# Side-chain changes in a minibinder against a tautomerase family protein

A tryptophan near the N-terminus stood out in the binding site on the target, a tautomerase family protein. The site also took in acidic patches, a helix of mixed charged and nonpolar character, and adjoining loops.

Target sequence: MRLGSHAPDAAWESQSDESEEEKVMPVAEIHVHEGRYDEPRLAKLGEAIQGALEAVLEVPPEDYFRIVHILPSHGFTHTPSFLGLTYSEDFILLKLTFIAGRPKEVRLALLKELNVRIVAATGVSPDDLAVLLHELPGENISFGQGLAQRAHISGGT

Starting binder, 91 residues in two helices: SEEIRRLLRELRRAFARARRAYEDYLDAMKDYFDNYDEILLNAENAYKAGDQEKFAKYTAQYQPYAERFFRTLRNFIKARREYRRIKRLLQ

Backbone model:
Amino acid sequence: MRLGSHAPDAAWESQSDESEEEKVMPVAEIHVHEGRYDEPRLAKLGEAIQGALEAVLEVPPEDYFRIVHILPSHGFTHTPSFLGLTYSEDFILLKLTFIAGRPKEVRLALLKELNVRIVAATGVSPDDLAVLLHELPGENISFGQGLAQRAHISGGT
Amino acid sequence: SEEIRRLLRELRRAFARARRAYEDYLDAMKDYFDNYDEILLNAENAYKAGDQEKFAKYTAQYQPYAERFFRTLRNFIKARREYRRIKRLLQ
Repeated sequence: MRLGSHAPDAAWESQSDESEEEKVMPVAEIHVHEGRYDEPRLAKLGEAIQGALEAVLEVPPEDYFRIVHILPSHGFTHTPSFLGLTYSEDFILLKLTFIAGRPKEVRLALLKELNVRIVAATGVSPDDLAVLLHELPGENISFGQGLAQRAHISGGT
Repeated sequence: SEEIRRLLRELRRAFARARRAYEDYLDAMKDYFDNYDEILLNAENAYKAGDQEKFAKYTAQYQPYAERFFRTLRNFIKARREYRRIKRLLQ
């Protein structure tokens, strides 16, 4: 028997790097308007973000860094509409920074899962969540001691 | 030797399992993206109409697609890891 019909498949068999099996180490920055989110609503928002990260990226429940920026009106300005979307005072700008290595399709699914979970948890319009995904190679993140603890993970070379 | 023959049989089986898991993942991914846009449109229309019951209904329609996609992804990663482990034993 031979594997001639199974020439190495670059999509599934390829040895890209081992980052797809490693922790992504997410850092979430949440930007909201002052007066729109009380502590219980912020807790639901944080739980929804963590739930999406756990479901899509397999983040452990104990791995989290969340920063909430509660901003006065002069410090958080955006258009009332964009690309056919309508924004309200409940508008959320979420920036997620994590170690690169997940495929494009998984990242697109993360955007959808975040929207579904956050809308369900907080009652905001599906239009009111904007997300930026920032991928970094492991050598570009230090969690302390001046060390890049995940420097063996290379996300872009 | 008999050990090498056994490892080659295991490698062949692990390759087949990883390939099937990959195909399942691609199918689940296609279904997920094929159906999300319709569900999103329906959910948005329900939200704009103030219909909380329909909005919850459409959110629930999304969940099986998401669960299958993420489960098949995990299964594929696991199967590929096992294939790579056996391949390394033969090197």

All structures and outcomes were computed by a predictive model, not measured.

At the start, binder F15, A18, Y22, F76, R80 and Y83 surrounded that tryptophan, target W12, while both binder helices lay against the target helix spanning E105 to V119.

## Trial 1: L8E and Y47W

Together, L8E and Y47W seemed to help predicted binding, and both were kept. Binder position 8 made no lasting target contact in either form. Binder W47 lost the tyrosine's hydrogen bonds to the backbone of target G123 and S125 but still rested on V124, S125 and P126. Its broader ring may have covered this loop better, although neither mutation was tested alone.

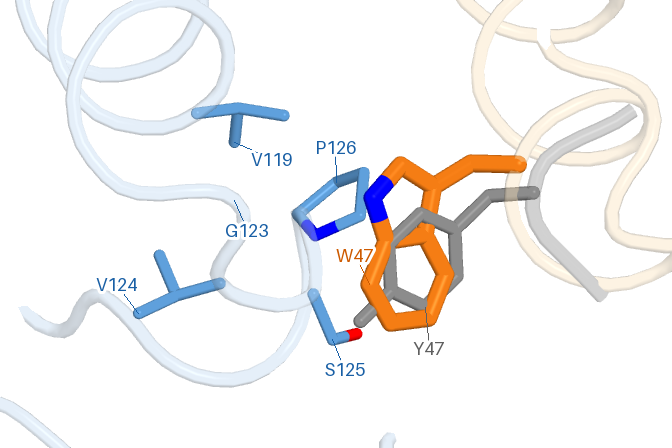
Y47W, with the old side chain gray, the new one orange, and target V119 and G123 to P126 blue. Each close-up shows one of several predicted models, with close polar atoms joined by dashes; the text counts only contacts that most of the models share.

## Trial 2: Y32L

Carrying Y32L, the binder was predicted to attach far less firmly than the running best, and the mutation was dropped. Binder Y32 had lain against target A109. The variant could not be placed reliably, so a need for a long, flat ring to reach that small alanine remained an inference.

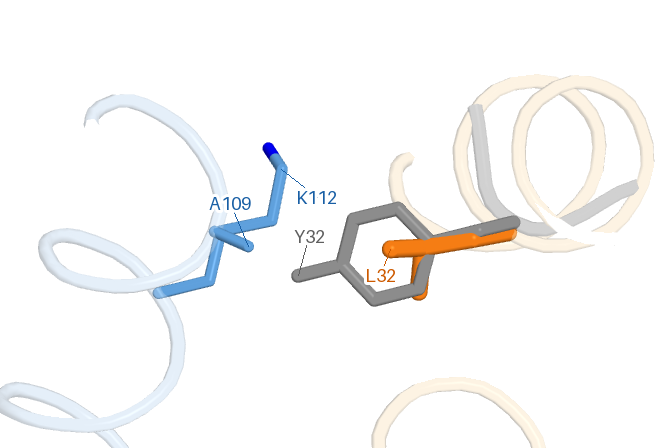
Y32L beside target A109 and K112.

## Trial 3: R74Y

The R74Y form performed worse than the running best in the prediction and was discarded. Both side chains touched target E58, and binder F15 gained contact with target G4. Removing a positive charge beside the glutamate may explain the decline.

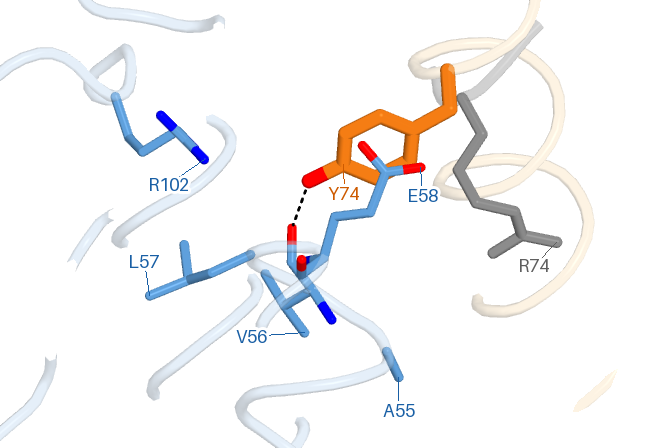
R74Y with target A55 to E58 and R102.

## Trial 4: I77K

The I77K variant was a stronger predicted binder and became the running best. On the binder's second helix, isoleucine had only grazed target E20 and E58, whereas lysine formed a salt bridge with E58. A flexible, positive side chain probably suited this acidic patch. Binder W47 also gained contact with target V119.

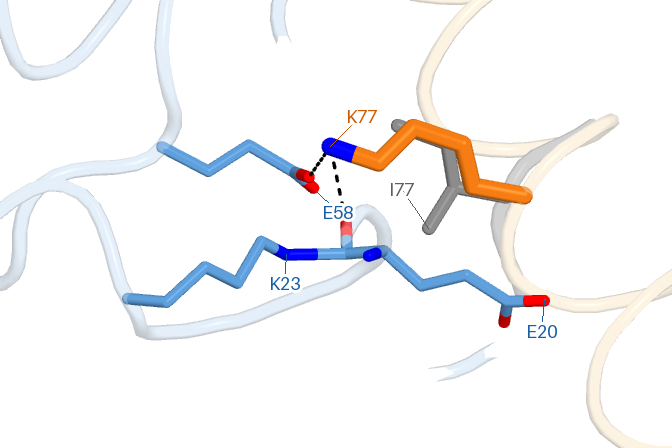
I77K among target E20, K23 and E58.

## Trial 5: L40I and Y62R

L40I with Y62R tied the running best in computed binding, and neither was kept. Binder position 40 gave up contact with target K112 and merely brushed V116. Binder R62 replaced a hydrogen bond to target E113 with a salt bridge and still touched V116, but approached the positive target R117. Elsewhere, binder R74 paired with target E58, and binder Y36 bonded to the target K112 backbone. Gains and losses may have cancelled.

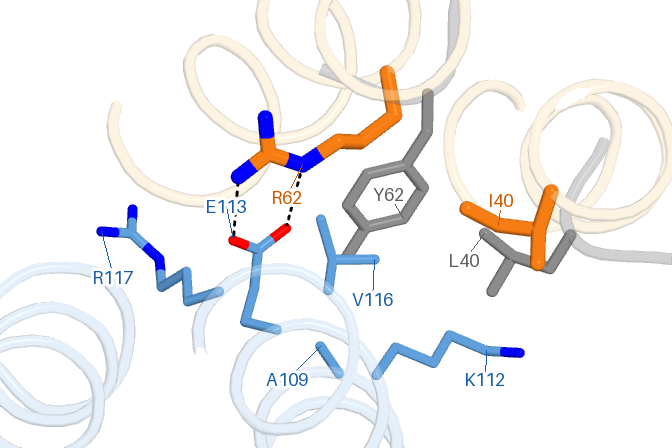
L40I and Y62R with target K112, E113, V116 and R117.

## Trial 6: M29I

M29I, placed in the running best, shifted modelled binding unfavorably and was rejected. Both side chains met target E105 from the binder's first helix. Binder F69 gained contact with E105, while binder W47 left target V119. These changes did not clearly explain the loss.

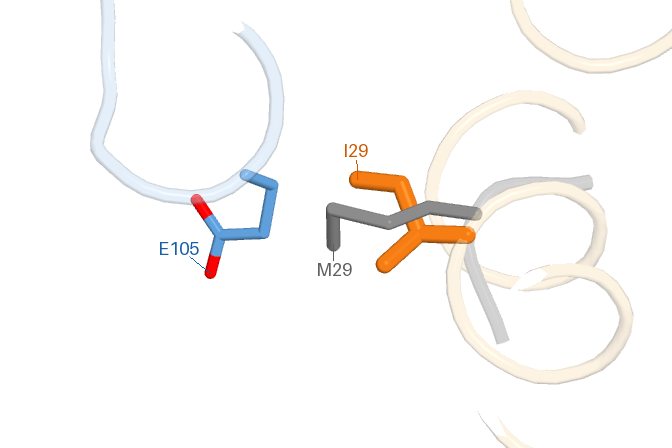
M29I next to target E105.

## Trial 7: N75E

N75E seemed not to matter for predicted binding and was not retained. Neither side chain at this second-helix position engaged the target consistently, so the added charge presumably had no partner there.

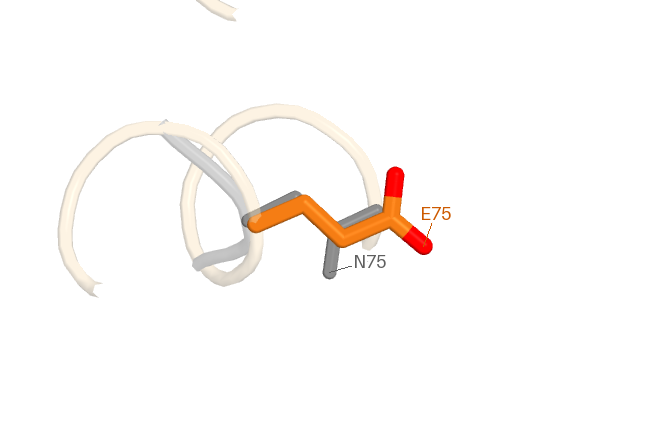
N75E, with no target residue near enough to draw.

## Trial 8: M29K

With M29K, the binder was expected to attach less firmly, and the running best stood. Like methionine, lysine lay against target E105, but it formed no salt bridge despite the opposite charges. The contacts left the decline unexplained.

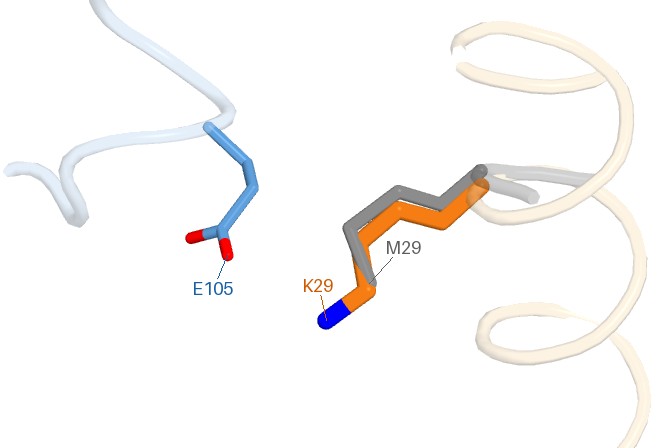
M29K next to target E105.

## Trial 9: K48E

The K48E form was predicted to perform on a par with the running best and was set aside. Binder K48 had formed a salt bridge with target D127, whereas glutamate found no stable partner. That bridge apparently contributed little, as is common for ion pairs exposed to water.

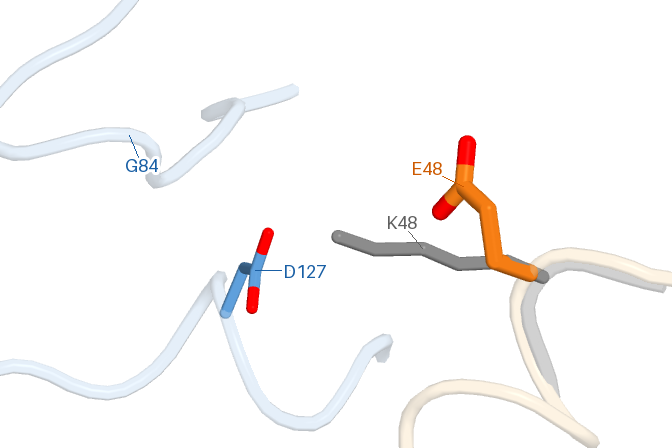
K48E near target G84 and D127.

## Trial 10: E44R

The E44R variant was computed to be a stronger binder than the running best and replaced it. Binder E44 had held a negative charge close to target D127. Arginine formed a salt bridge with that aspartate, leaned on target P126 and hydrogen-bonded to the backbone of target G84. Turning repulsion into attraction probably helped. Nearby, binder W47 traded its contact with target V119 for hydrogen bonds to the G123 and V124 backbone.

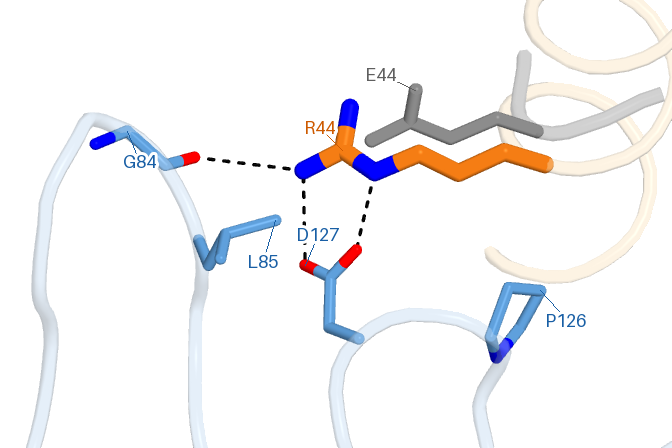
E44R with target G84, L85, P126 and D127.

## Trial 11: M29G

M29G against the running best was a predicted tie, and methionine stayed. Glycine, having no side chain, lost the contact with target E105, which suggested that this contact was dispensable.

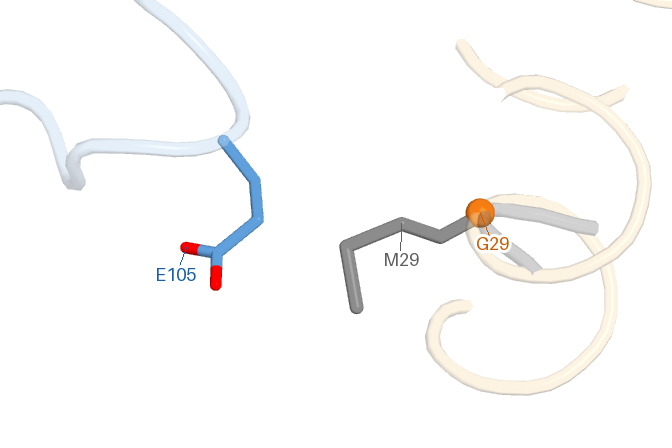
M29G next to target E105.

## Trial 12: F33M

F33M left modelled binding about where it was and was not adopted. Binder F33 had touched target E105 and L108, while methionine reached only E105. Binder F69 gained contact with E105, and binder W47 lost its bond to target G123. An aromatic ring appeared unnecessary at position 33.

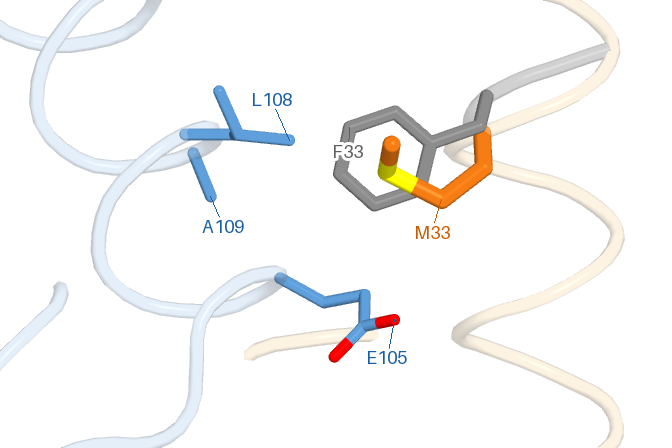
F33M facing target E105, L108 and A109.

## Trial 13: Y22D

Y22D seemed to make little difference to predicted binding and was left out. The binder tyrosine had nestled against target W12, and aspartate hydrogen-bonded to it instead. Links from binder R80 to target Q15 and from binder K87 to target E13 disappeared. The new bond may have offset these losses.

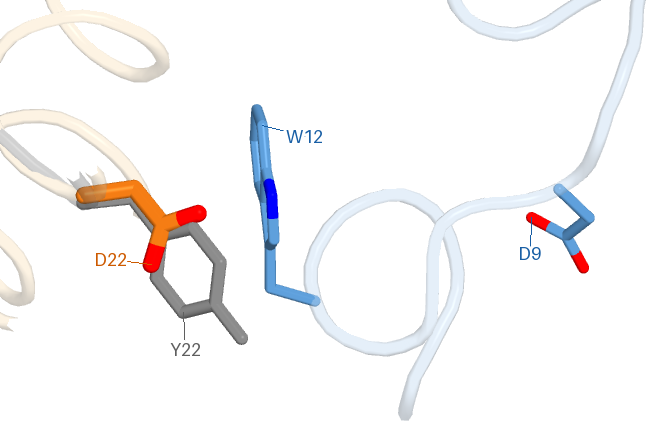
Y22D beside target D9 and W12.

## Trial 14: Y36T

Carrying Y36T, the binder was predicted to attach far more firmly, and it became the running best. Tyrosine had pressed against target K112, whereas threonine hydrogen-bonded to it. Binder Y32 now also reached K112, and binder F33 reached target A109. Removing the bulky ring may have let the binder's first helix settle closer to the target helix.

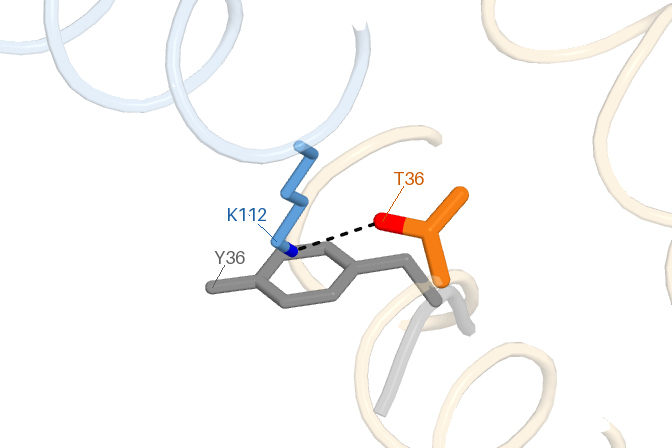
Y36T beside target K112.

## Trial 15: T36V and A49D

The form with T36V and A49D performed about as well as the running best in the prediction, and neither mutation was kept. Binder V36 lost the hydrogen bond and only skimmed target K112, while binder position 49 stayed out of steady contact. Binder R81 gained a salt bridge with target E20. Because valine resembles threonine in size, the result suggested that compactness mattered more than the hydroxyl, though the paired mutation left this uncertain.

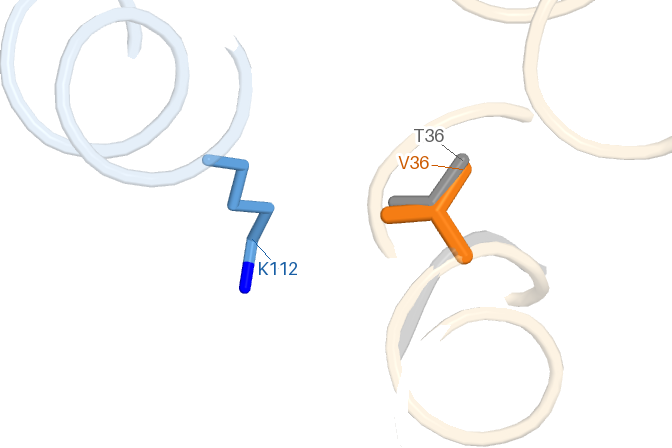
T36V beside target K112.

## Trial 16: Q52E

The Q52E variant was essentially no different from the running best in computed binding and was passed over. Neither side chain, early in the binder's second helix, held a target contact. Binder F15 gained one with target H6, without evident benefit.

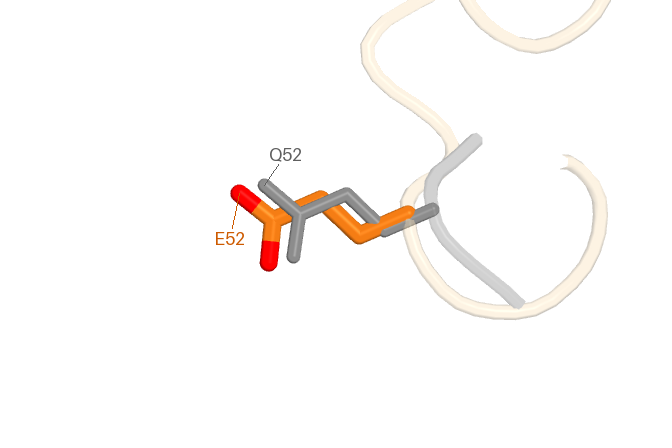
Q52E, with no target residue within drawing range.

## Trial 17: R19S and M29K

R19S with M29K tied the running best in predicted binding, and neither was carried forward. Binder S19 hydrogen-bonded to target W12, which arginine had scarcely reached. Binder K29 still touched target E105, binder F15 gained target A10, and binder F33 lost target A109. Serine may have offset the penalty seen earlier for M29K, or the intervening mutations may have removed it.

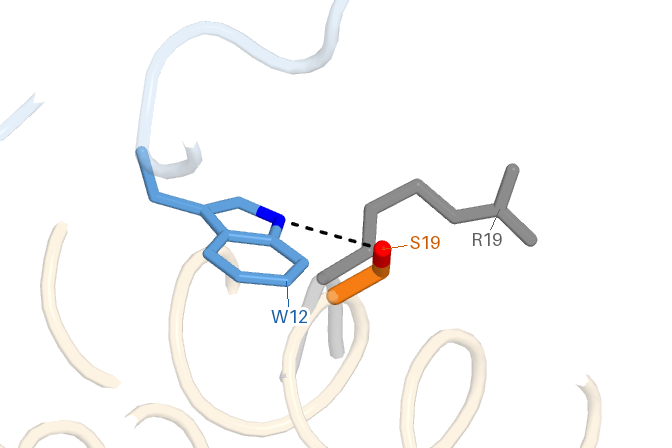
R19S beside target W12.

## The resulting design and what the predictions favored

The best design came from trial 14 and carried L8E, Y36T, E44R, Y47W and I77K. It ranked far above the start, with a confidently predicted interface.

Final sequence: SEEIRRLERELRRAFARARRAYEDYLDAMKDYFDNTDEILLNARNAWKAGDQEKFAKYTAQYQPYAERFFRTLRNFKKARREYRRIKRLLQ

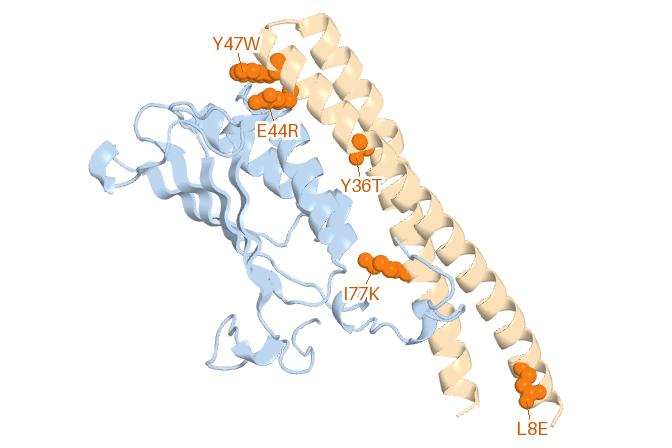
The final complex, with the target pale blue, the binder pale orange and side chains that differ from the start as orange spheres.

Along the target helix bearing A109 and K112, the predictions favored tyrosine at binder position 32 and a compact residue such as threonine at 36, the positions with the largest effects. They favored positive side chains opposite two target acids: binder R74 and K77 at E58, and binder R44 at D127. Binder W47 suited the target loop from V124 to P126, although its benefit was not separated from that of L8E.

Binder F15, F76 and Y83 around target W12, and binder F69, F70 and L73 against the target helix, supplied nonpolar contacts but were never varied. Binder positions 22, 33, 48, 52 and 75 tolerated the substitutions tried.

The predictions disfavored leucine at binder position 32, tyrosine at 36 or 74, glutamate at 44 and isoleucine at 77. Position 29 tolerated glycine, but isoleucine and lysine each fared worse as single mutations, so a nearby target acid did not guarantee a predicted gain from positive charge.